# Mutating a minibinder against a Deinococcus DNA-binding protein

The target is a DNA-binding protein from Deinococcus.

Target sequence: MSYKRLSEQVKELTNAQRSDTFVRNFREAVRTGQFKAIYLPGERFTMPKEYSRRGQTGSYQKDTKEMLFDYTPEFAEWFEEQNRELAVSRKGGSIKATQETVEAGLVDFEQLAQQTQEKMQASFEKGQALGKSRTKPRRTTRSRK

Starting binder sequence: SIVRRRMRIARMFIRELRRQIQYLKEMIEEMEEQGDDDDEDVMELMEYVEELEELFRIWMLVYAKLEAEDQ

Predicted structure:
């Protein structure tokens, strides 16, 4: 039986830009009881994924909570599958394939429009739900002269 | 014509995607200001932003192809 840090496992990802998706998937698997893990109090690590802000060329990275987990053969098999899937796919599923389809002239325009509308609506509804659940009074008075 | 109607639709999506992306980014900034250091909801919104940004690029390609066909 051996234990491993989430930060060490994240370094083994082939596609560092999918480290956020991997962490979310892993934490979901822990929540559902598939794997055993604990958060290490007060410890954080920087995910290798780079994020952009508001159309700027600059980027930043996010820190997240460190975890210690039970490294089992079942986890190792799961990790290989995750790593393989995340290495070949881009953010948003098969968007790269869709881009190639556009250039080849094979795009179903009506289907693309429908998918775009559905994605925008879903993202809007998620943002609205989170905004309402997170609307708390700010403790500091904003005073800008 | 069909081509020009589709160009108008593509241009609409480009504009709407830009606005939706900005809306989500501003919301992400507000949530990060609250200092939540274990906020998977922030990560989920960021994933939506990346998906919409890719759709934006696809619609730009679609518009360019339609523009060439309109010649």
């Amino acid at each position: 039986m051996s234990y491993k840090r989430l930060s060490e496992q994240v370094k083994e990802l082939t596609n560092a830009q999918r480290s956020d998706t991997f962490v979310r998937n892993f934490r979901e698997a822990v929540r559902t009881g598939q794997f055993k893990a604990i958060y290490l109090p007060g410890e954080r690590f920087t995910m290798p994924k780079e994020y952009s802000r508001r159309g700027q060329t600059g980027s930043y990275q996010k820190d997240t909570k460190e975890m210690l987990f039970d490294y089992t053969p079942e986890f190792a098999e799961w990790f290989e599958e995750q790593n393989r899937e995340l290495a070949v796919s881009r953010k948003g599923g098969s968007i790269k394939a869709t881009q190639e389809t556009v250039e080849a002239g094979l795009v179903d325009f009506e289907q693309l429009a429908q998918q775009t509308q559905e994605k925008m609506q879903a993202s809007f509804e998620k943002g609205q739900a989170l905004g309402k659940s997170r609307t708390k009074p700010r403790r500091t008075t904003r005073s800008r002269k | 014509s069909i081509v020009r109607r589709r160009m108008r639709i593509a241009r609409m999506f480009i504009r709407e995607l830009r606005r939706q992306i900005q809306y989500l980014k501003e919301m992400i900034e507000e949530m990060e200001e609250q200092g939540d250091d274990d906020d998977e909801d922030v990560m989920e919104l960021m994933e939506y932003v990346e998906e919409l940004e890719e759709l934006f690029r696809i619609w730009m390609l679609v518009y360019a192809k339609l523009e060439a066909e309109d010649q």

All structures and binding outcomes here are computed predictions, not measurements.

## Trial 1: Glu26Phe and Met46Ile

What do Glu26Phe in the binder's first helix and Met46Ile in its second do?

Result: Predicted affinity barely changes, so the starting design remains the running best. Phe26 gives up a salt bridge to target Arg54, while Ile46 keeps target Tyr51 but loses Tyr60 and Lys62. The lost contacts appear dispensable.

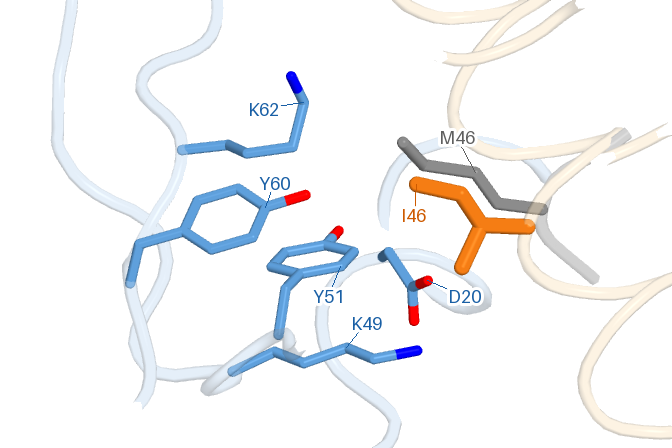
Met46Ile, with the old side chain gray, the new one orange, and target residues including Tyr51, Tyr60 and Lys62 blue. In every panel, a dashed line is a polar contact in that particular model; the discussion ignores those that don't recur across predictions.

## Trial 2: Arg6Lys and Tyr48Asp

How does the binder fare with Arg6Lys in helix 1 and Tyr48Asp in helix 2?

Result: Predicted affinity holds steady, and neither is kept. Lys6 rests on target Phe109 as arginine did. Asp48 trades broad aromatic packing for salt bridges to target Lys119 and Lys126, possibly an even exchange here.

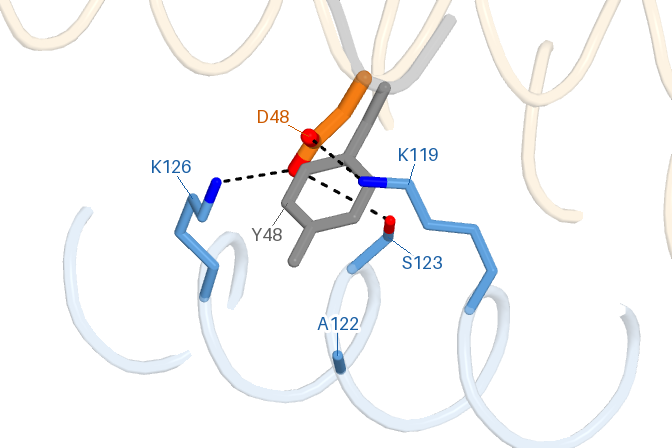
Tyr48Asp beside target Lys119, Ala122, Ser123 and Lys126.

## Trial 3: Phe13Leu and Val62Ile

What follows from two hydrophobic swaps, Phe13Leu in helix 1 and Val62Ile in helix 2?

Result: Predicted affinity increases, and both join the running best. Leu13 retains target Ala113 and Gln117 but leaves Thr116 and Met120. Ile62, like valine, touches target Val102 and Phe109. A better fit is plausible, but the contacts do not reveal which mutation helps.

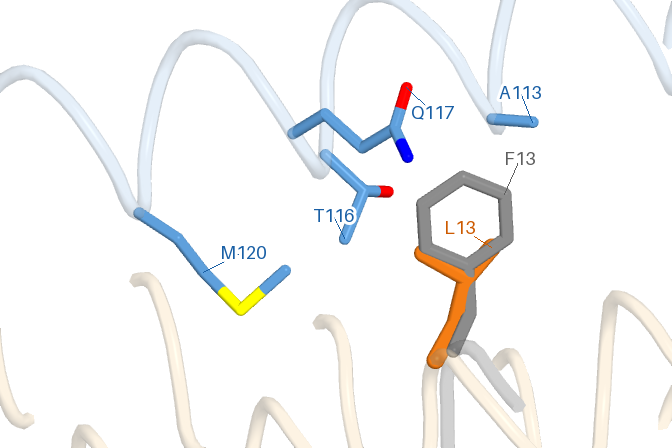
Phe13Leu with target Ala113, Thr116, Gln117 and Met120.

## Trial 4: Met31Tyr and Glu44Ser

What happens with Met31Tyr in helix 1 and Glu44Ser in helix 2?

Result: The pair leaves predicted affinity about level and is dropped. Tyr31 keeps target Arg134 and adds packing against Leu130, while Ser44 loses the salt bridge to target Lys126. The effects may be small or may cancel.

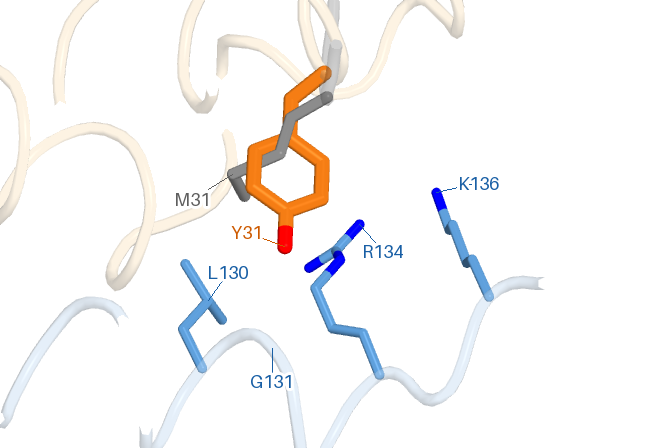
Met31Tyr near target Leu130 and Arg134, with the old binder overlaid on the new pose.

## Trial 5: Leu17Lys and Lys65Phe

What if Leu17Lys adds a charge to helix 1 while Lys65Phe removes one from helix 2?

Result: Predicted affinity decreases sharply, and both are discarded. Lys17 keeps target Met120 but loses Thr116, and position 65 moves from target Val102 to Leu106. Burying a charge where leucine packed may be costly, though Phe65 could contribute.

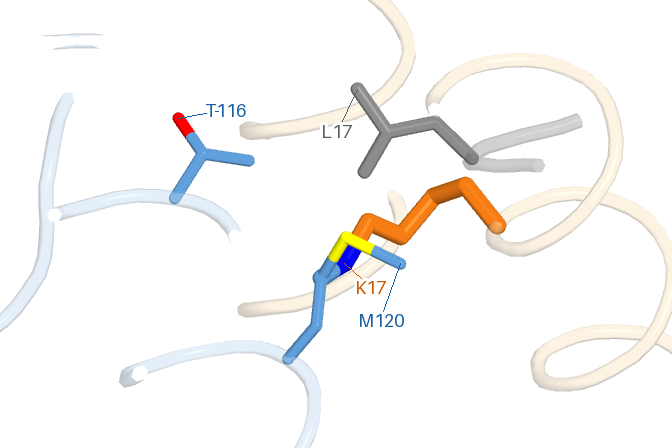
Leu17Lys with target Thr116 and Met120.

## Trial 6: Glu16Asn and Glu44Ser

Does removing an acid from each helix, through Glu16Asn and Glu44Ser, matter?

Result: Predicted affinity is essentially unchanged, so the running best stands. Asn16 still lies against target Met120, while the short Ser44 only grazes target Lys126. The lost salt bridge seems unnecessary.

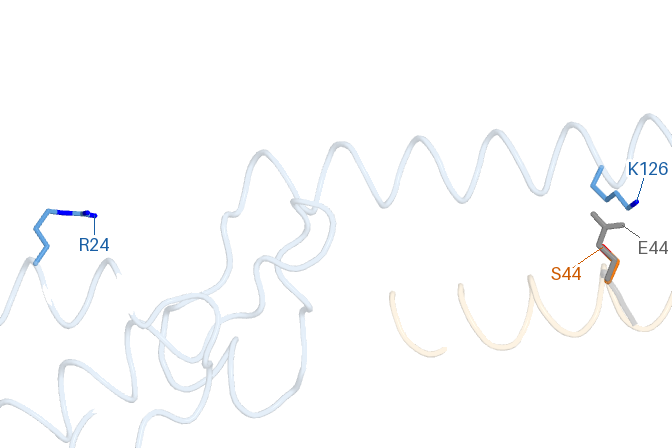
Glu44Ser near target Arg24 and Lys126.

## Trial 7: Arg6Ile and Met46Trp

How do Arg6Ile, early in helix 1, and the bulky Met46Trp affect the design?

Result: Predicted affinity decreases, and neither stays. Ile6 keeps target Phe109 but loses a salt bridge to Glu110, and binder Ile9 and Trp59 lose touch with that phenylalanine. Trp46 retains only target Tyr51. Ile46 did likewise without penalty, so tryptophan's bulk or the changes around target Phe109 are likelier causes.

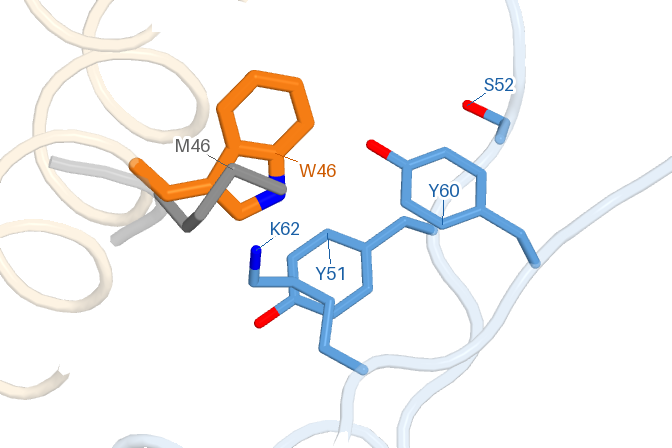
Met46Trp with target Tyr51, Ser52, Tyr60 and Lys62.

## Trial 8: Gln20Asn and Tyr48Asp

What does Tyr48Asp do alongside Gln20Asn, which shortens an amide on helix 1?

Result: Little changes in predicted affinity, and neither is retained. Asn20 hydrogen bonds to the backbone of target Met120 instead of to Ser123. Asp48 again pairs with target Lys119 and Lys126, perhaps offsetting the missing ring.

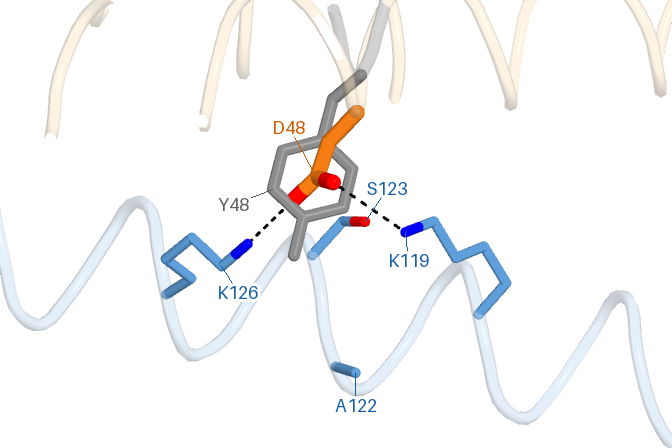
Tyr48Asp facing target Lys119, Ser123 and Lys126.

## Trial 9: Ile9Met and Ile58Asn

What comes of replacing an isoleucine in each helix, with Ile9Met and Ile58Asn?

Result: The pair decreases predicted affinity and is dropped. Met9 still meets target Phe109, whereas Asn58 keeps target Thr98 but loses Ala97 and Val102. A polar amide probably suits these nonpolar neighbours poorly, although its effect is not isolated.

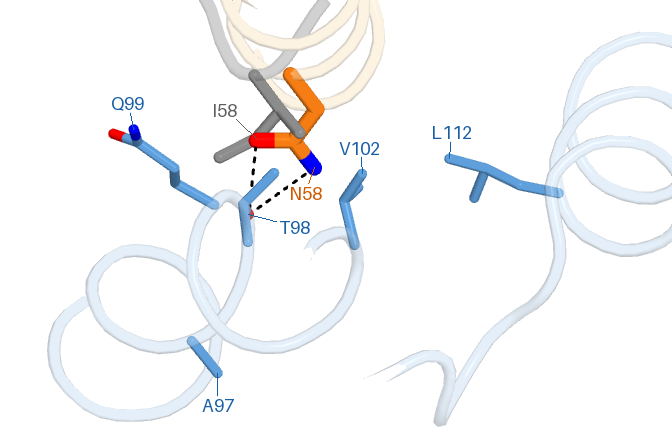
Ile58Asn among target Ala97, Thr98 and Val102.

## Trial 10: Met46Lys and Glu47Arg

How does the design respond to adjacent positive charges in helix 2, Met46Lys and Glu47Arg?

Result: Predicted affinity stays about the same, and neither is adopted. The binder shifts, Lys46 leaves target Tyr51, Tyr60 and Lys62, and Arg47 loses the salt bridge to target Arg24, only brushing Thr57. This patch appears to contribute little.

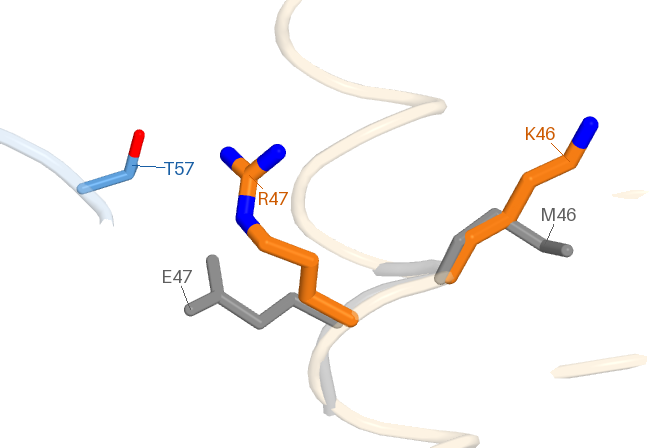
Glu47Arg and Met46Lys with target Thr57, the old binder overlaid on the new pose.

## Trial 11: Leu17Glu and Ile62Val

What happens when Leu17Glu accompanies Ile62Val, a return to the starting residue?

Result: Predicted affinity decreases, so Leu17 and Ile62 remain. Contacts do not explain this, since Glu17 still touches target Thr116 and Met120, and Val62 target Val102 and Phe109. A partly buried charge, the smaller valine or both could be responsible.

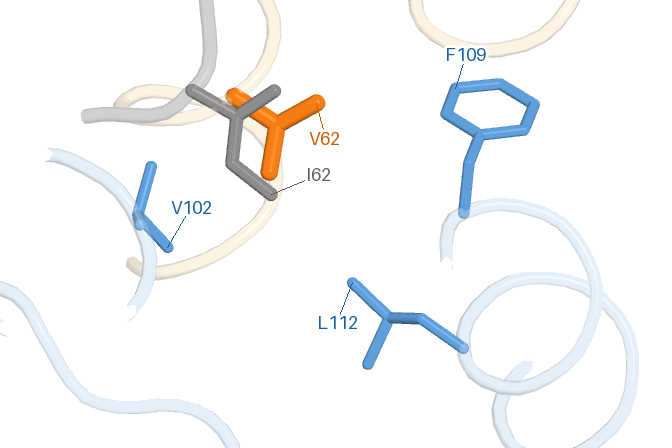
Ile62Val with target Val102, Phe109 and Leu112.

## Trial 12: Met43Leu and Trp59Asn

What is the effect of Met43Leu and Trp59Asn, both in helix 2?

Result: Together they decrease predicted affinity and are discarded. Asn59 preserves a hydrogen bond to target Thr116 but loses the ring's packing against Phe109, Leu112, Ala113 and Thr116, a plausible cost. Leu43 may also matter, as it keeps target Met47 but exchanges Asp20 and Val23 for Arg24.

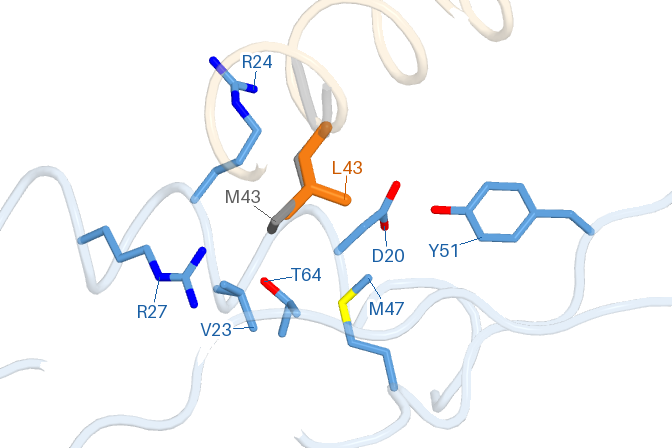
Met43Leu near target Asp20, Val23, Arg24 and Met47.

## Trial 13: Met31Tyr and Leu61Arg

How does Met31Tyr fare with Leu61Arg, late in helix 2?

Result: Predicted affinity increases, making this the running best. Tyr31 again adds target Leu130. Where leucine simply touched target Gln99, the long, polar-tipped Arg61 hydrogen bonds to it and reaches Val102. Tyr31 brought no gain in trial 4, which hints at Arg61, but neither is tested alone.

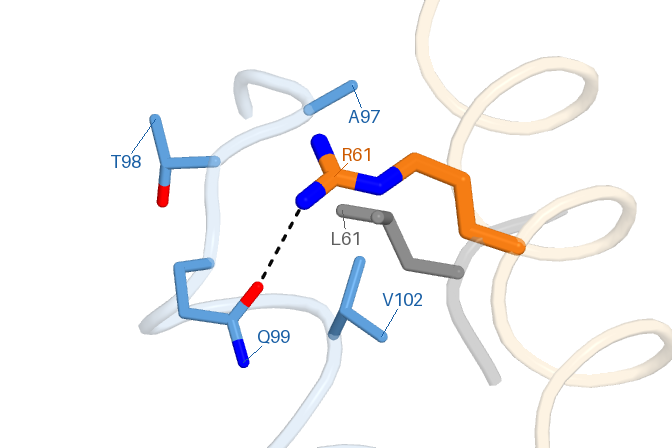
Leu61Arg with target Ala97, Thr98, Gln99 and Val102.

## Trial 14: Glu44Ser and Tyr48Asp

What do Glu44Ser and Tyr48Asp, a helical turn apart, do together?

Result: Predicted affinity decreases, and neither is kept. Ser44 replaces a salt bridge to target Lys126 with a hydrogen bond. Asp48 bridges to target Lys119 and Lys126 but loses packing against Lys119 and Ala122. Each was tolerated earlier, so the combination or the changed running best may matter.

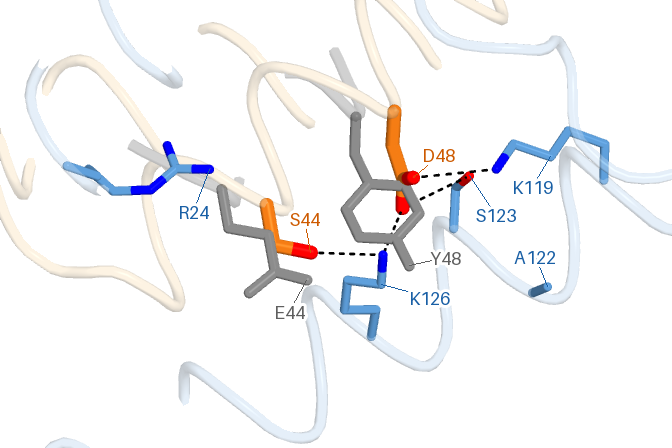
Tyr48Asp and Glu44Ser near target Lys119, Ser123 and Lys126.

## Trial 15: Met43Leu and Tyr48Asp

What if Tyr48Asp is paired with Met43Leu?

Result: Predicted affinity again decreases, leaving the running best in place. Leu43 loses target Met47 and scarcely reaches Arg24, while Asp48 once more swaps packing for salt bridges. The tyrosine ring may matter more in this design, though Leu43 also featured in an earlier decrease.

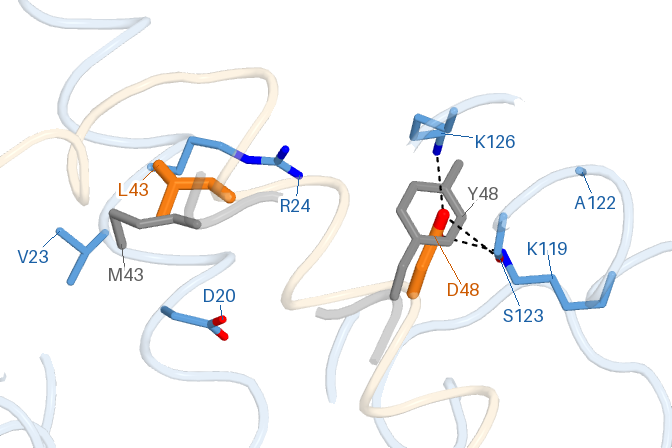
Tyr48Asp and Met43Leu with target Arg24, Lys119 and Lys126.

## Trial 16: Gln20Asn and Leu52Asn

What follows when Gln20Asn and Leu52Asn put an asparagine on each helix?

Result: Predicted affinity hardly moves, and both are dropped. Asn20 loses target Phe124 but bonds to the Met120 backbone, and Asn52 loses packing against target Lys119 and Met120. Both hydrogen bond to target Ser123, so polar contacts may compensate.

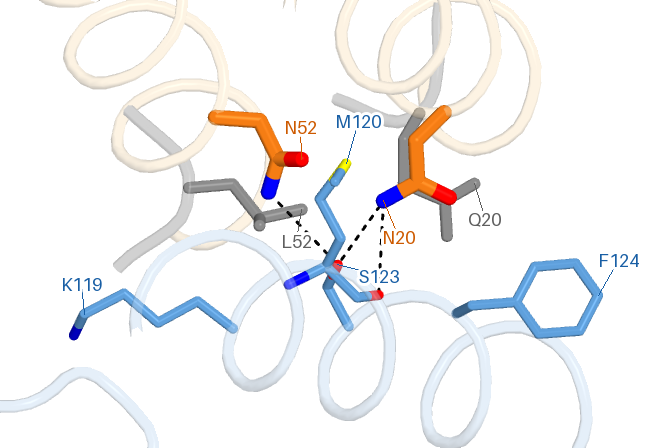
Gln20Asn and Leu52Asn with target Lys119, Met120, Ser123 and Phe124.

## Trial 17: Tyr23Phe and Glu44Ser

Does Tyr23Phe, which removes a hydroxyl from helix 1, make a difference alongside Glu44Ser?

Result: Predicted affinity remains similar, and neither is carried forward. Phe23 loses both the hydrogen bond to target Gln128 and packing against Phe124, while Ser44 gives up the salt bridge to target Lys126. None of these contacts seems essential.

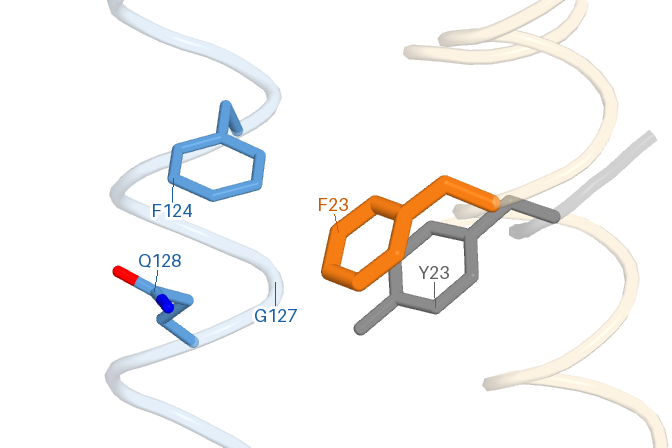
Tyr23Phe near target Phe124, Gly127 and Gln128.

## The final design

The overall best comes from trial 13 and carries Phe13Leu, Met31Tyr, Leu61Arg and Val62Ile. Its predicted affinity is far above that of the starting design, and its interface is modelled with confidence.

Final sequence: SIVRRRMRIARMLIRELRRQIQYLKEMIEEYEEQGDDDDEDVMELMEYVEELEELFRIWMRIYAKLEAEDQ

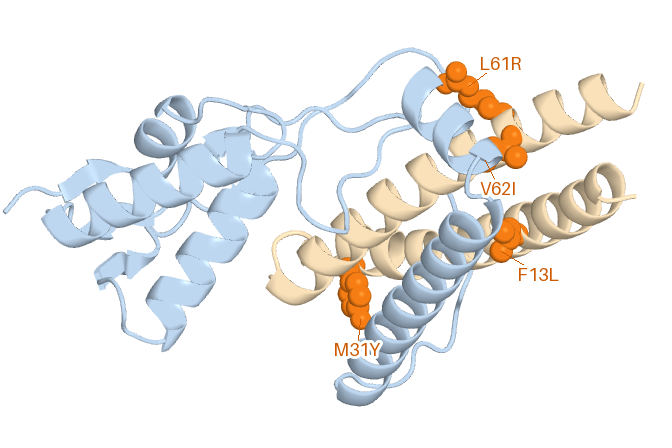
The final complex, with the target pale blue, the binder pale orange and the mutated side chains as orange spheres.

## What this target wants

The predictions favor hydrophobic packing along the target's helical surface from Val102 to Met120, supplied by binder Ile9, Leu13, Leu17, Ile58, Trp59 and Ile62. Around this core, they favor arginine at binder position 61, reaching target Gln99, together with tyrosine at 31, against target Leu130. A positive residue at binder position 6, methionine at 43 and tyrosine at 48 look safest. Because mutations came in pairs, these preferences are inferences.

Binder positions 16, 20, 23, 26, 47 and 52 tolerate the substitutions tried, and 44 and 46 usually do. The predictions argue against a charge at 17, asparagine in place of the hydrophobic side chains at 58 and 59, isoleucine at 6 paired with tryptophan at 46, and trading the ring at 48 for salt bridges.